Q: The target is a type II toxin-antitoxin system VapC family toxin from unclassified Azospirillum.

Target sequence: MTCVIDASVALKWFVDEEGSLRARSLVASGMDLIAPDLVVAEVCNAAWRLVRVNVLPEGEEVRIANRIGLAFSRLWPLDGLAPLAVSMARELGHPIYDCFYLALAEREMCRVATADLRFIERVAGSPWQDRIVHLEAFPA

Starting minibinder sequence: MEEYFSDEEYEKEAFKFSLLVINYKKVYDKKGGKVSKLIEKFLNAKDEDEILSILKSMTKEEVKSLQKKFLELLQ

This is the structural model for those sequences.
Amino acid sequence: MTCVIDASVALKWFVDEEGSLRARSLVASGMDLIAPDLVVAEVCNAAWRLVRVNVLPEGEEVRIANRIGLAFSRLWPLDGLAPLAVSMARELGHPIYDCFYLALAEREMCRVATADLRFIERVAGSPWQDRIVHLEAFPA
Amino acid sequence: MEEYFSDEEYEKEAFKFSLLVINYKKVYDKKGGKVSKLIEKFLNAKDEDEILSILKSMTKEEVKSLQKKFLELLQ
Repeated sequence: MTCVIDASVALKWFVDEEGSLRARSLVASGMDLIAPDLVVAEVCNAAWRLVRVNVLPEGEEVRIANRIGLAFSRLWPLDGLAPLAVSMARELGHPIYDCFYLALAEREMCRVATADLRFIERVAGSPWQDRIVHLEAFPA
Repeated sequence: MEEYFSDEEYEKEAFKFSLLVINYKKVYDKKGGKVSKLIEKFLNAKDEDEILSILKSMTKEEVKSLQKKFLELLQ
């Protein structure tokens, strides 16, 4: 079974916050984890900010950068996803970065696991409503 | 079917097991149970490189079996 992981979930692998136990268990669940390669940029930027504000120790952003790719069976280039992602962003009225994850899930006929409730709410009622699911909705 | 992972595949497994170790340590005091000697080696591993070293002595089947046992302990 394949699942697209967004940055909100991937960050939970490295930072202790609500849902981190679930996110870490998902990695070892036997699921095939994929994402747009954008996930690397988003997770690295989040880690860098957390170091700047002393939530993470110095050097942890480098450690995360070296490990983020190890969780995924494949990272997909953005170029092939952009037309669908832009179309989704227009219809949903939602930021395009999140729509790259949704576009990949549509192309790979699977779902995005996300911890972002606003993203889920924006996709609800759209043609893609079945392509997204909250992290906590995956059974262990 | 290969009996063993490639070096790159073992690195991915080591990362995954490092996350499972973090999870177990967070719930361990609440569970209060004993674990096998093999799982205890993972819990006492100094870093991810030591986890990798333990995994490299194991076949794919042994790694998958251990992963399942780890997940069951976290439930």

A: All structures and binding effects discussed here are computed predictions, not laboratory measurements.

Q: With the starting design as the baseline, is predicted binding better after the binder changes Tyr24Ala, Leu38Ile, Glu48Met and Leu74Ile?

A: No, it is about the same, so the baseline stays. Met48, on the binder's third helix, still rests against target Arg67 but cannot form glutamate's salt bridge. The other changed residues make little or no contact. Elsewhere, binder Glu11 gains packing against target Leu70, while binder Lys16 loses it with target Val27.

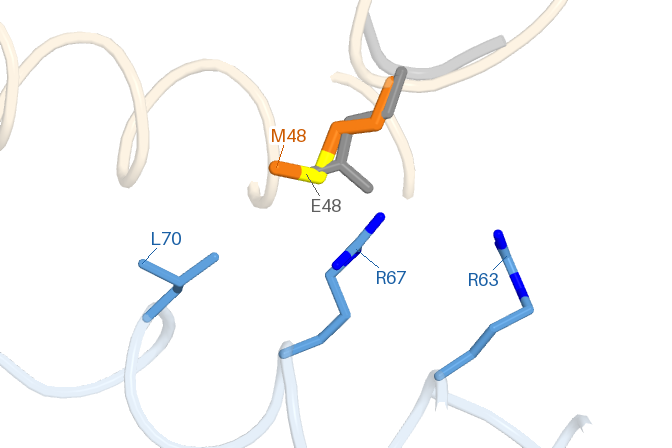
Glu48Met is shown near target Arg63, Arg67 and Leu70, with the old side chain gray, the new one orange and target residues blue. The close-ups each come from a single predicted structure, whose polar contacts are dashed; some don't hold up in repeat predictions, and the text doesn't count them.

Q: Are Ile39Gln and Gln67Ile likely to make the binder stickier?

A: No, it is predicted to be less sticky. On the binder's fourth helix, Ile67 only grazes target Ala28, where glutamine packs, and binder Leu71 loses its hold on target Ala28 and Ser25. Position 39 has no stable target contact, though a polar residue there might unsettle the binder's fold.

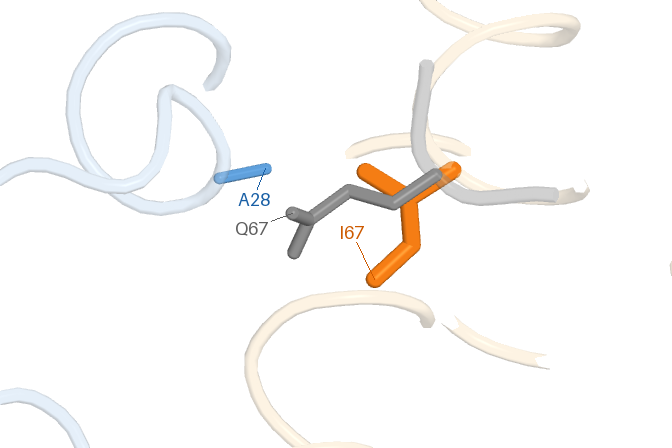
Gln67Ile is shown beside target Ala28.

Q: What is the expected outcome of Asn23Gly and Val27Ser?

A: Greatly diminished binding is expected. Asn23, on the binder's first helix, hydrogen-bonds to target Arg24, Ser25 and the backbone of Leu21. Glycine has no side chain to make those bonds, which plausibly explains much of the drop. Ser27 also gives up valine's light touch on target Leu21.

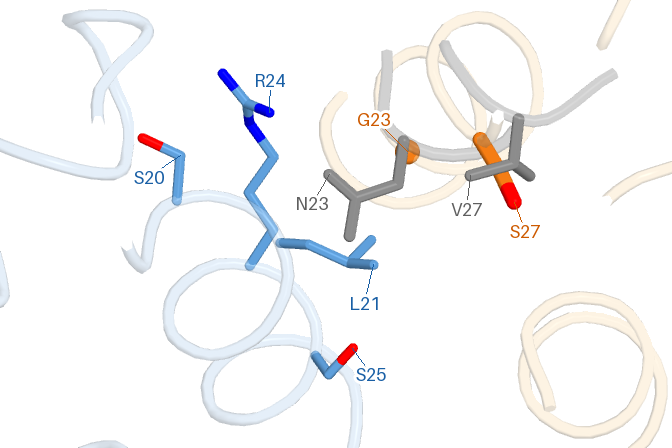
Asn23Gly and Val27Ser are shown with target Ser20, Leu21, Arg24 and Ser25.

Q: Does the candidate with Glu11Ile, Asn23Gln, Val27Gln and Gln75Ile outperform the baseline?

A: No, its predicted binding is on par. The longer Gln23 keeps the hydrogen bond to target Arg24 but loses those to Leu21 and Ser25, and binder Ile22 stops packing against that arginine. Ile11 settles against target Leu70, which may compensate. Binder Gln27 and Ile75 only brush the target.

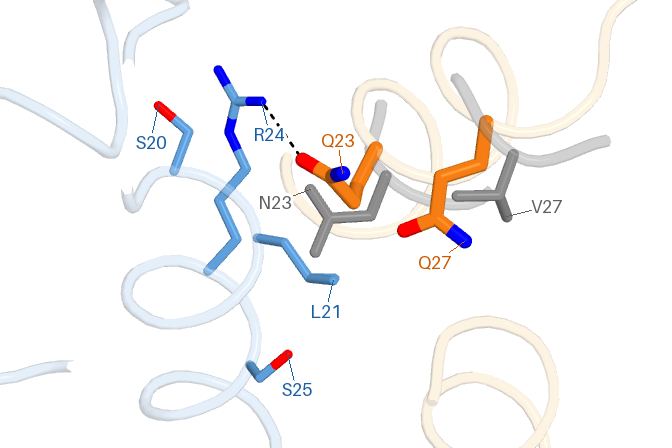
Asn23Gln and Val27Gln are shown with target Ser20, Leu21, Arg24 and Ser25.

Q: Is modelled binding better after Lys12Tyr, Leu19Ile, Leu20Val and Lys26Trp, or not?

A: It is predicted to be far worse. No reliable bound arrangement emerges, so the new contacts are unknown. In the baseline, Lys12 hydrogen-bonds to the backbone of target Phe72, Leu19 nestles among target Trp13, Arg24 and Val27, Leu20 meets target Ala28, and Lys26 pairs with target Asp16. Disturbing so much of the first helix may be too much at once.

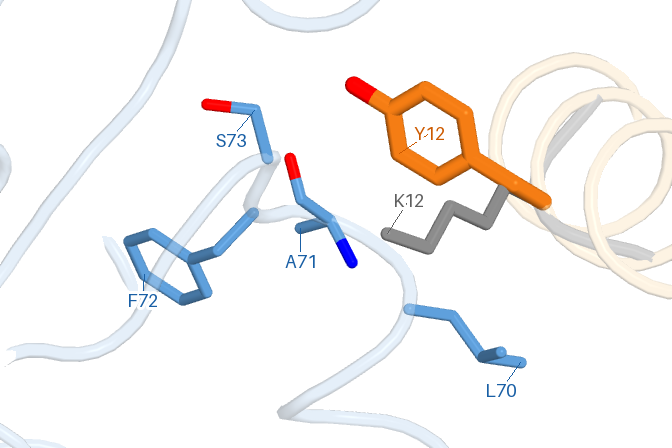
Lys12Tyr, overlaid on the baseline's pose, is shown with target Leu70, Ala71, Phe72 and Ser73.

Q: Are Glu2Lys, Ser6Asn, Lys12Arg and Glu48Gln likely to tighten binding?

A: No, weaker binding is predicted. Arg12 keeps lysine's charge and its packing against target Leu70, but misses the backbone of target Phe72. Gln48 reduces the salt bridge with target Arg67 to a hydrogen bond. Either loss could matter, while binder loop positions 2 and 6 make no lasting contact.

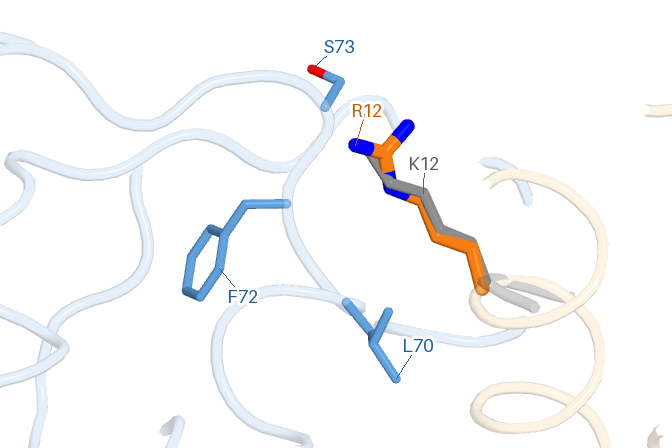
Lys12Arg is shown with target Leu70, Phe72 and Ser73.

Q: What should be expected from Phe15Leu and Gln67Ala?

A: Much weaker predicted binding. The binder's Phe15 ring spans target Phe14, Arg67, Leu70 and Ala71, whereas the smaller leucine reaches only Leu70 and Ala71. Ala67 falls short of target Ala28, and binder Leu71 loses target Ser25. Both changes probably leave the interface underfilled.

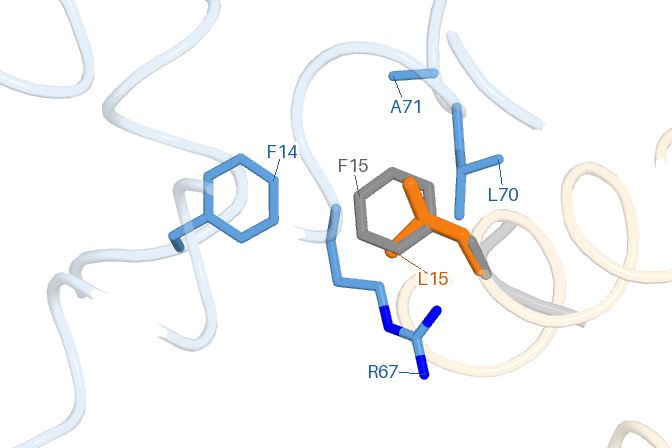
Phe15Leu is shown with target Phe14, Arg67, Leu70 and Ala71.

Q: Does the candidate with Ser18Glu and Glu48Phe outperform the baseline?

A: Yes, it is predicted to bind better and becomes the baseline. Where serine has no stable contact, Glu18 forms salt bridges with target Arg63 and Arg67. Phe48 gives up glutamate's salt bridge but packs against both target Arg67 and Leu70. The pair may divide the work, one answering the positive charges and the other covering nonpolar surface. Binder Lys16 also gains packing with target Ala28, and binder Lys26 with target Asp16.

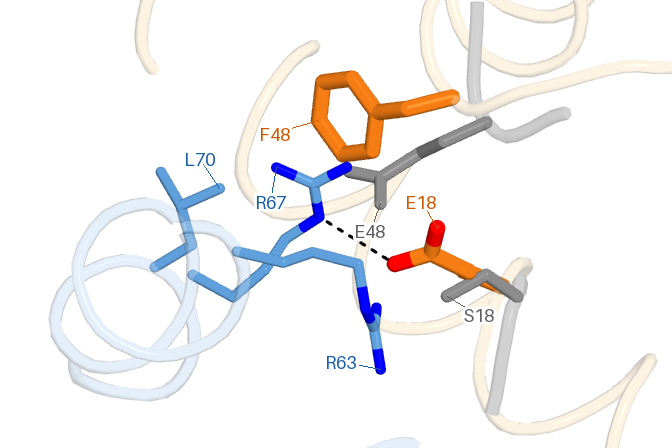
Glu48Phe and Ser18Glu are shown with target Arg63, Arg67 and Leu70.

Q: Is predicted binding better after Lys16Ile, Ile22Gln, Leu71Tyr and Gln75Tyr?

A: No, it comes out far worse. Tyr71 additionally reaches target Ser29, and Tyr75 meets target Ser25 and hydrogen-bonds to the Leu21 backbone. However, Ile16 loses target Val27, and Gln22 only skims target Arg24 and its neighbours. Binder Asn23 also loses its bond to target Ser25, and binder Gln67 its packing against target Ala28. The new contacts apparently cannot repay these losses.

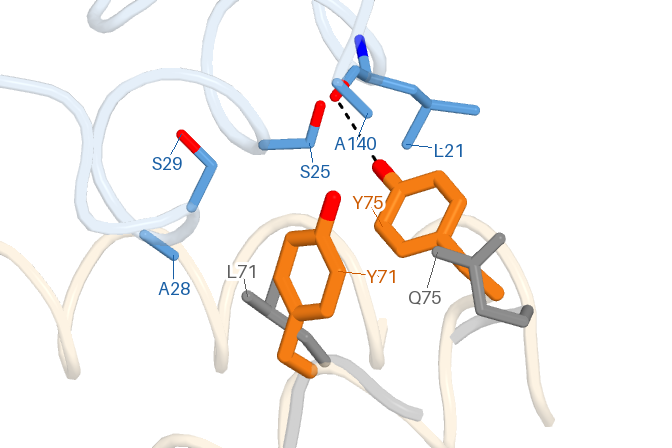
Leu71Tyr and Gln75Tyr are shown with target Leu21, Ser25, Ala28, Ser29 and Ala140.

Q: Are Val27Ala and Gln67Leu likely to make the binder stickier?

A: No, predicted binding is about unchanged, and neither is kept. Ala27 loses valine's packing against target Leu21. Leu67 stays against target Ala28 but cannot hydrogen-bond to its backbone as glutamine does in this baseline. Both lost contacts seem dispensable here.

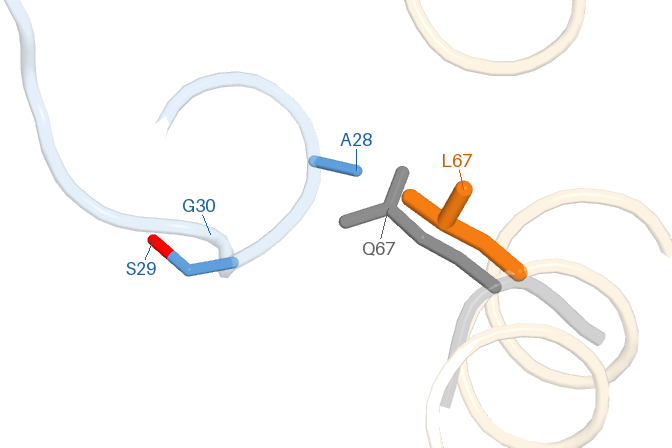
Gln67Leu is shown with target Ala28, Ser29 and Gly30.

Q: What is the expected outcome of Lys16Asn and Phe48Gln?

A: Sharply diminished binding is expected. Gln48 offers a hydrogen bond to target Arg67 in place of the ring's packing across Arg67 and Leu70. The shorter Asn16 keeps target Val27 but loses Ala28, and the binder's fourth helix loses packing too. Reduced nonpolar coverage is a plausible cause.

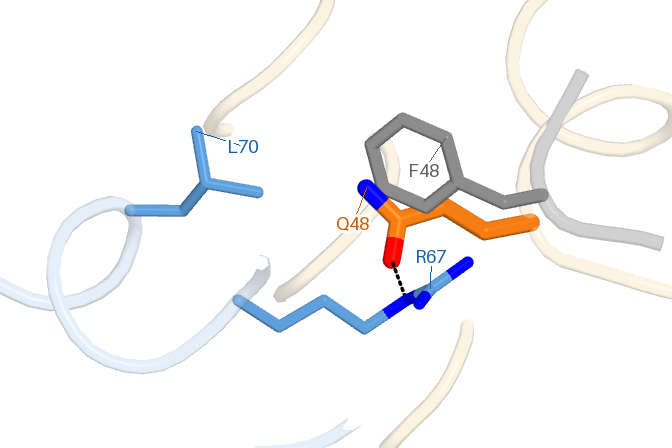
Phe48Gln is shown with target Arg67 and Leu70.

Q: Does the candidate with Glu18Tyr and Asn23Trp outperform the baseline?

A: No, it is predicted to underperform by a wide margin. Uncharged Tyr18 loses the salt bridges to target Arg63 and Arg67. Trp23 leans on target Leu21 and Ser25 but makes none of asparagine's hydrogen bonds, and packing fades at binder Lys16, Lys26 and Gln67. Bulk seems a poor substitute for matched polar groups.

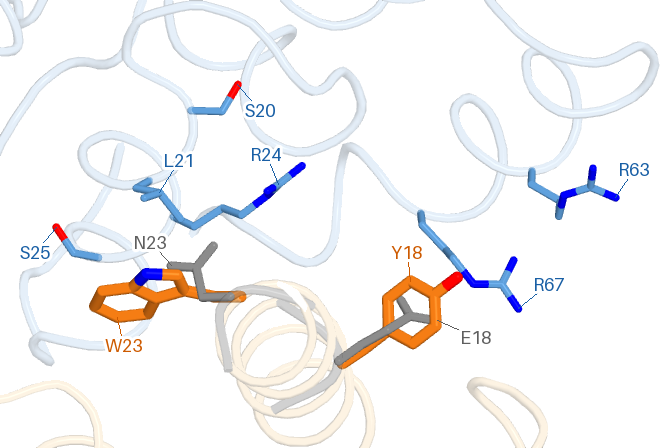
Asn23Trp and Glu18Tyr are shown with target Leu21, Arg24, Ser25, Arg63 and Arg67.

Q: Is modelled binding better after Phe15Tyr and Lys16Arg, or not?

A: It is modelled as far worse. Tyr15 touches the same target residues as phenylalanine, so its contacts alone do not explain the drop. Arg16 loses target Ala28, binder Leu19 loses target Trp13, and the fourth helix packs less. The added hydroxyl or the larger arginine may shift how the binder sits.

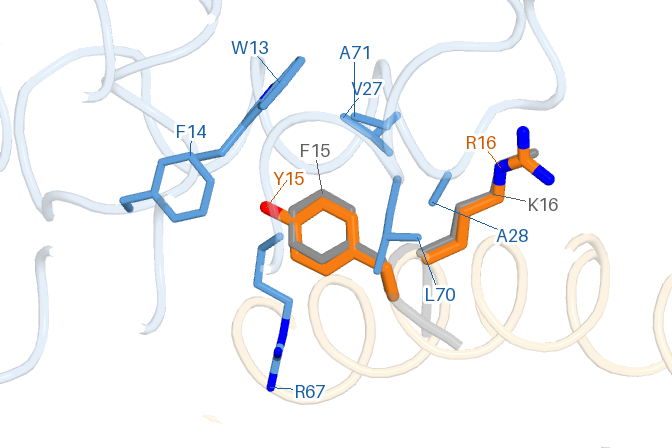
Phe15Tyr and Lys16Arg are shown with target Trp13, Phe14, Val27, Ala28, Arg67, Leu70 and Ala71.

Q: Are Lys12Tyr and Asn23Val likely to tighten binding?

A: No, far weaker binding is predicted, with a placement too uncertain to read contacts from. Valine's side chain cannot reproduce asparagine's hydrogen bonds, and tyrosine may lose lysine's bond to target Phe72. Both candidates carrying Lys12Tyr lack a reliable placement, which casts suspicion on it without isolating it.

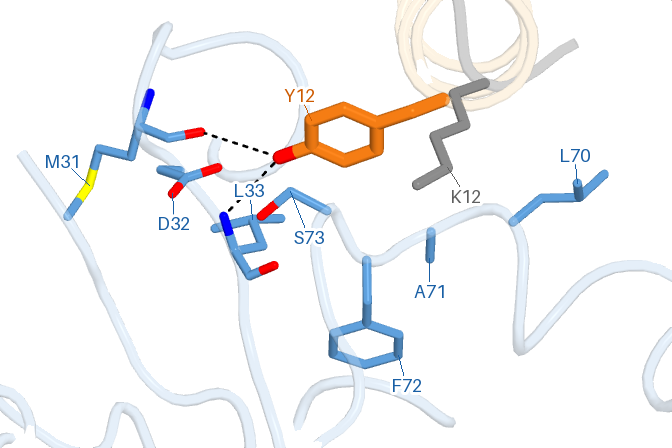
Lys12Tyr is shown with target Met31, Asp32, Leu33 and Leu70 through Ser73.

Q: What should be expected from Glu18Trp and Gln67Trp?

A: Diminished predicted binding. Trp18 forfeits the salt bridges to target Arg63 and Arg67, while Trp67 rests on target Ala28 without the backbone hydrogen bond. Binder Glu11 picks up target Leu70, but that apparently cannot offset these losses and thinner packing at binder Lys16, Lys26 and Leu71.

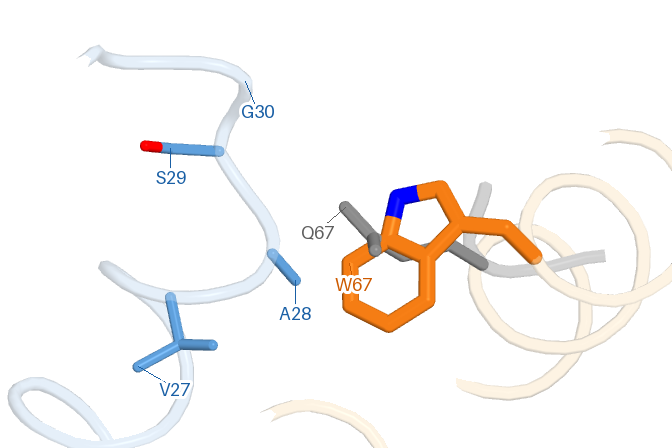
Gln67Trp is shown with target Val27, Ala28, Ser29 and Gly30.

Q: Does the candidate with Lys25Tyr, Lys26Ile, Phe48Met and Gln75Lys outperform the baseline?

A: No, its predicted binding falls far short. Met48 loses the ring's contacts with target Arg67 and Leu70, a likely contributor. Ile26 trades the salt bridge with target Asp16 for packing against target Leu21. Binder Tyr25 and Lys75 make no stable contact, and binder Gln67 and Leu71 lose packing.

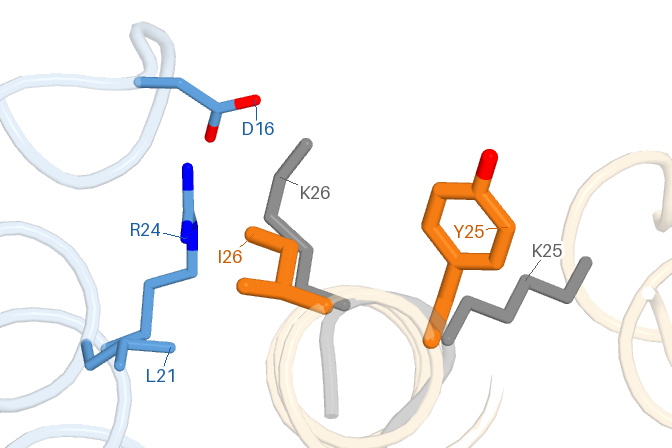
Lys26Ile and Lys25Tyr are shown with target Asp16, Leu21 and Arg24.

Q: Is predicted binding better after Ile22Thr, Lys26Ile, Gly32Pro and Gln67Ile?

A: Yes, it is predicted to be better, and all four changes enter the baseline. Thr22 keeps the packing against target Arg24, and Ile26 again swaps target Asp16 for Leu21. Ile67 sits against target Ala28 without the hydrogen bond. Pro32 has no stable target contact but might stiffen its loop. The contacts do not clearly explain the gain, and since Lys26Ile and Gln67Ile also appear in poorer candidates, their accompanying changes probably matter.

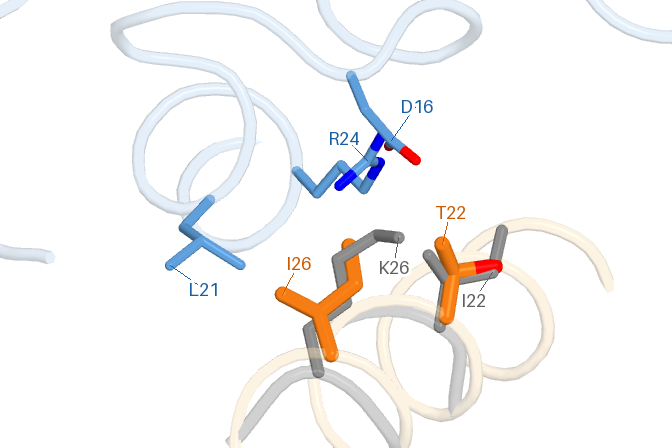
Lys26Ile and Ile22Thr are shown with target Asp16, Leu21 and Arg24.

Q: Which design is best overall?

A: This latest baseline, which is predicted to bind far better than the start and has a confidently modelled interface. It carries Ser18Glu, Ile22Thr, Lys26Ile, Gly32Pro, Glu48Phe and Gln67Ile.

Final sequence: MEEYFSDEEYEKEAFKFELLVTNYKIVYDKKPGKVSKLIEKFLNAKDFDEILSILKSMTKEEVKSLIKKFLELLQ

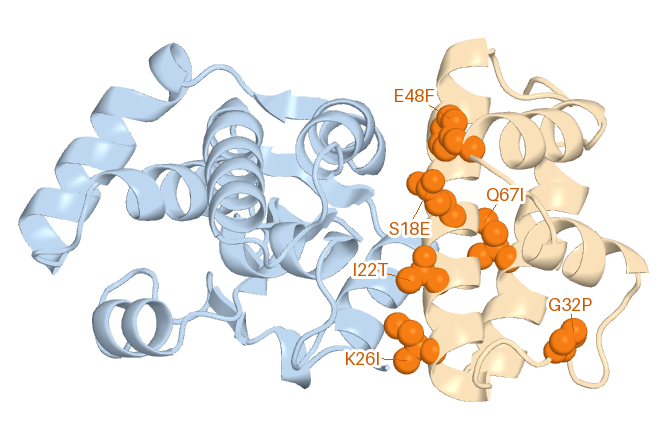
The whole final complex is shown with the target pale blue, the binder pale orange and side chains that differ from the start as orange spheres.

Q: What does this target want from a binder?

A: Every candidate combines changes, so individual preferences are inferences. The predictions favor an interface carried by the binder's first helix. Phe15 fills the patch around target Phe14, Leu70 and Ala71, and Leu19 covers target Trp13 and Val27. Glu18 supplies negative charge for target Arg63 and Arg67, while Asn23 offers a short amide to target Leu21, Arg24 and Ser25. Lysine suits position 12, reaching the backbone of target Phe72, and position 16, lying across target Val27 and Ala28.

Around that core, they favor an aromatic Phe48 against target Arg67 and Leu70, with binder Leu20, Leu71 and a medium-sized residue at 67 gathered around target Ala28. Binder positions 22, 26 and 27 look more tolerant, and the salt bridge to target Asp16 appears optional. The predictions argue against shrinking Phe15 or adding a hydroxyl to it, giving up the ring at 48, stripping the hydrogen bonds from 23, or placing bulky aromatics at 12, 18 or 23.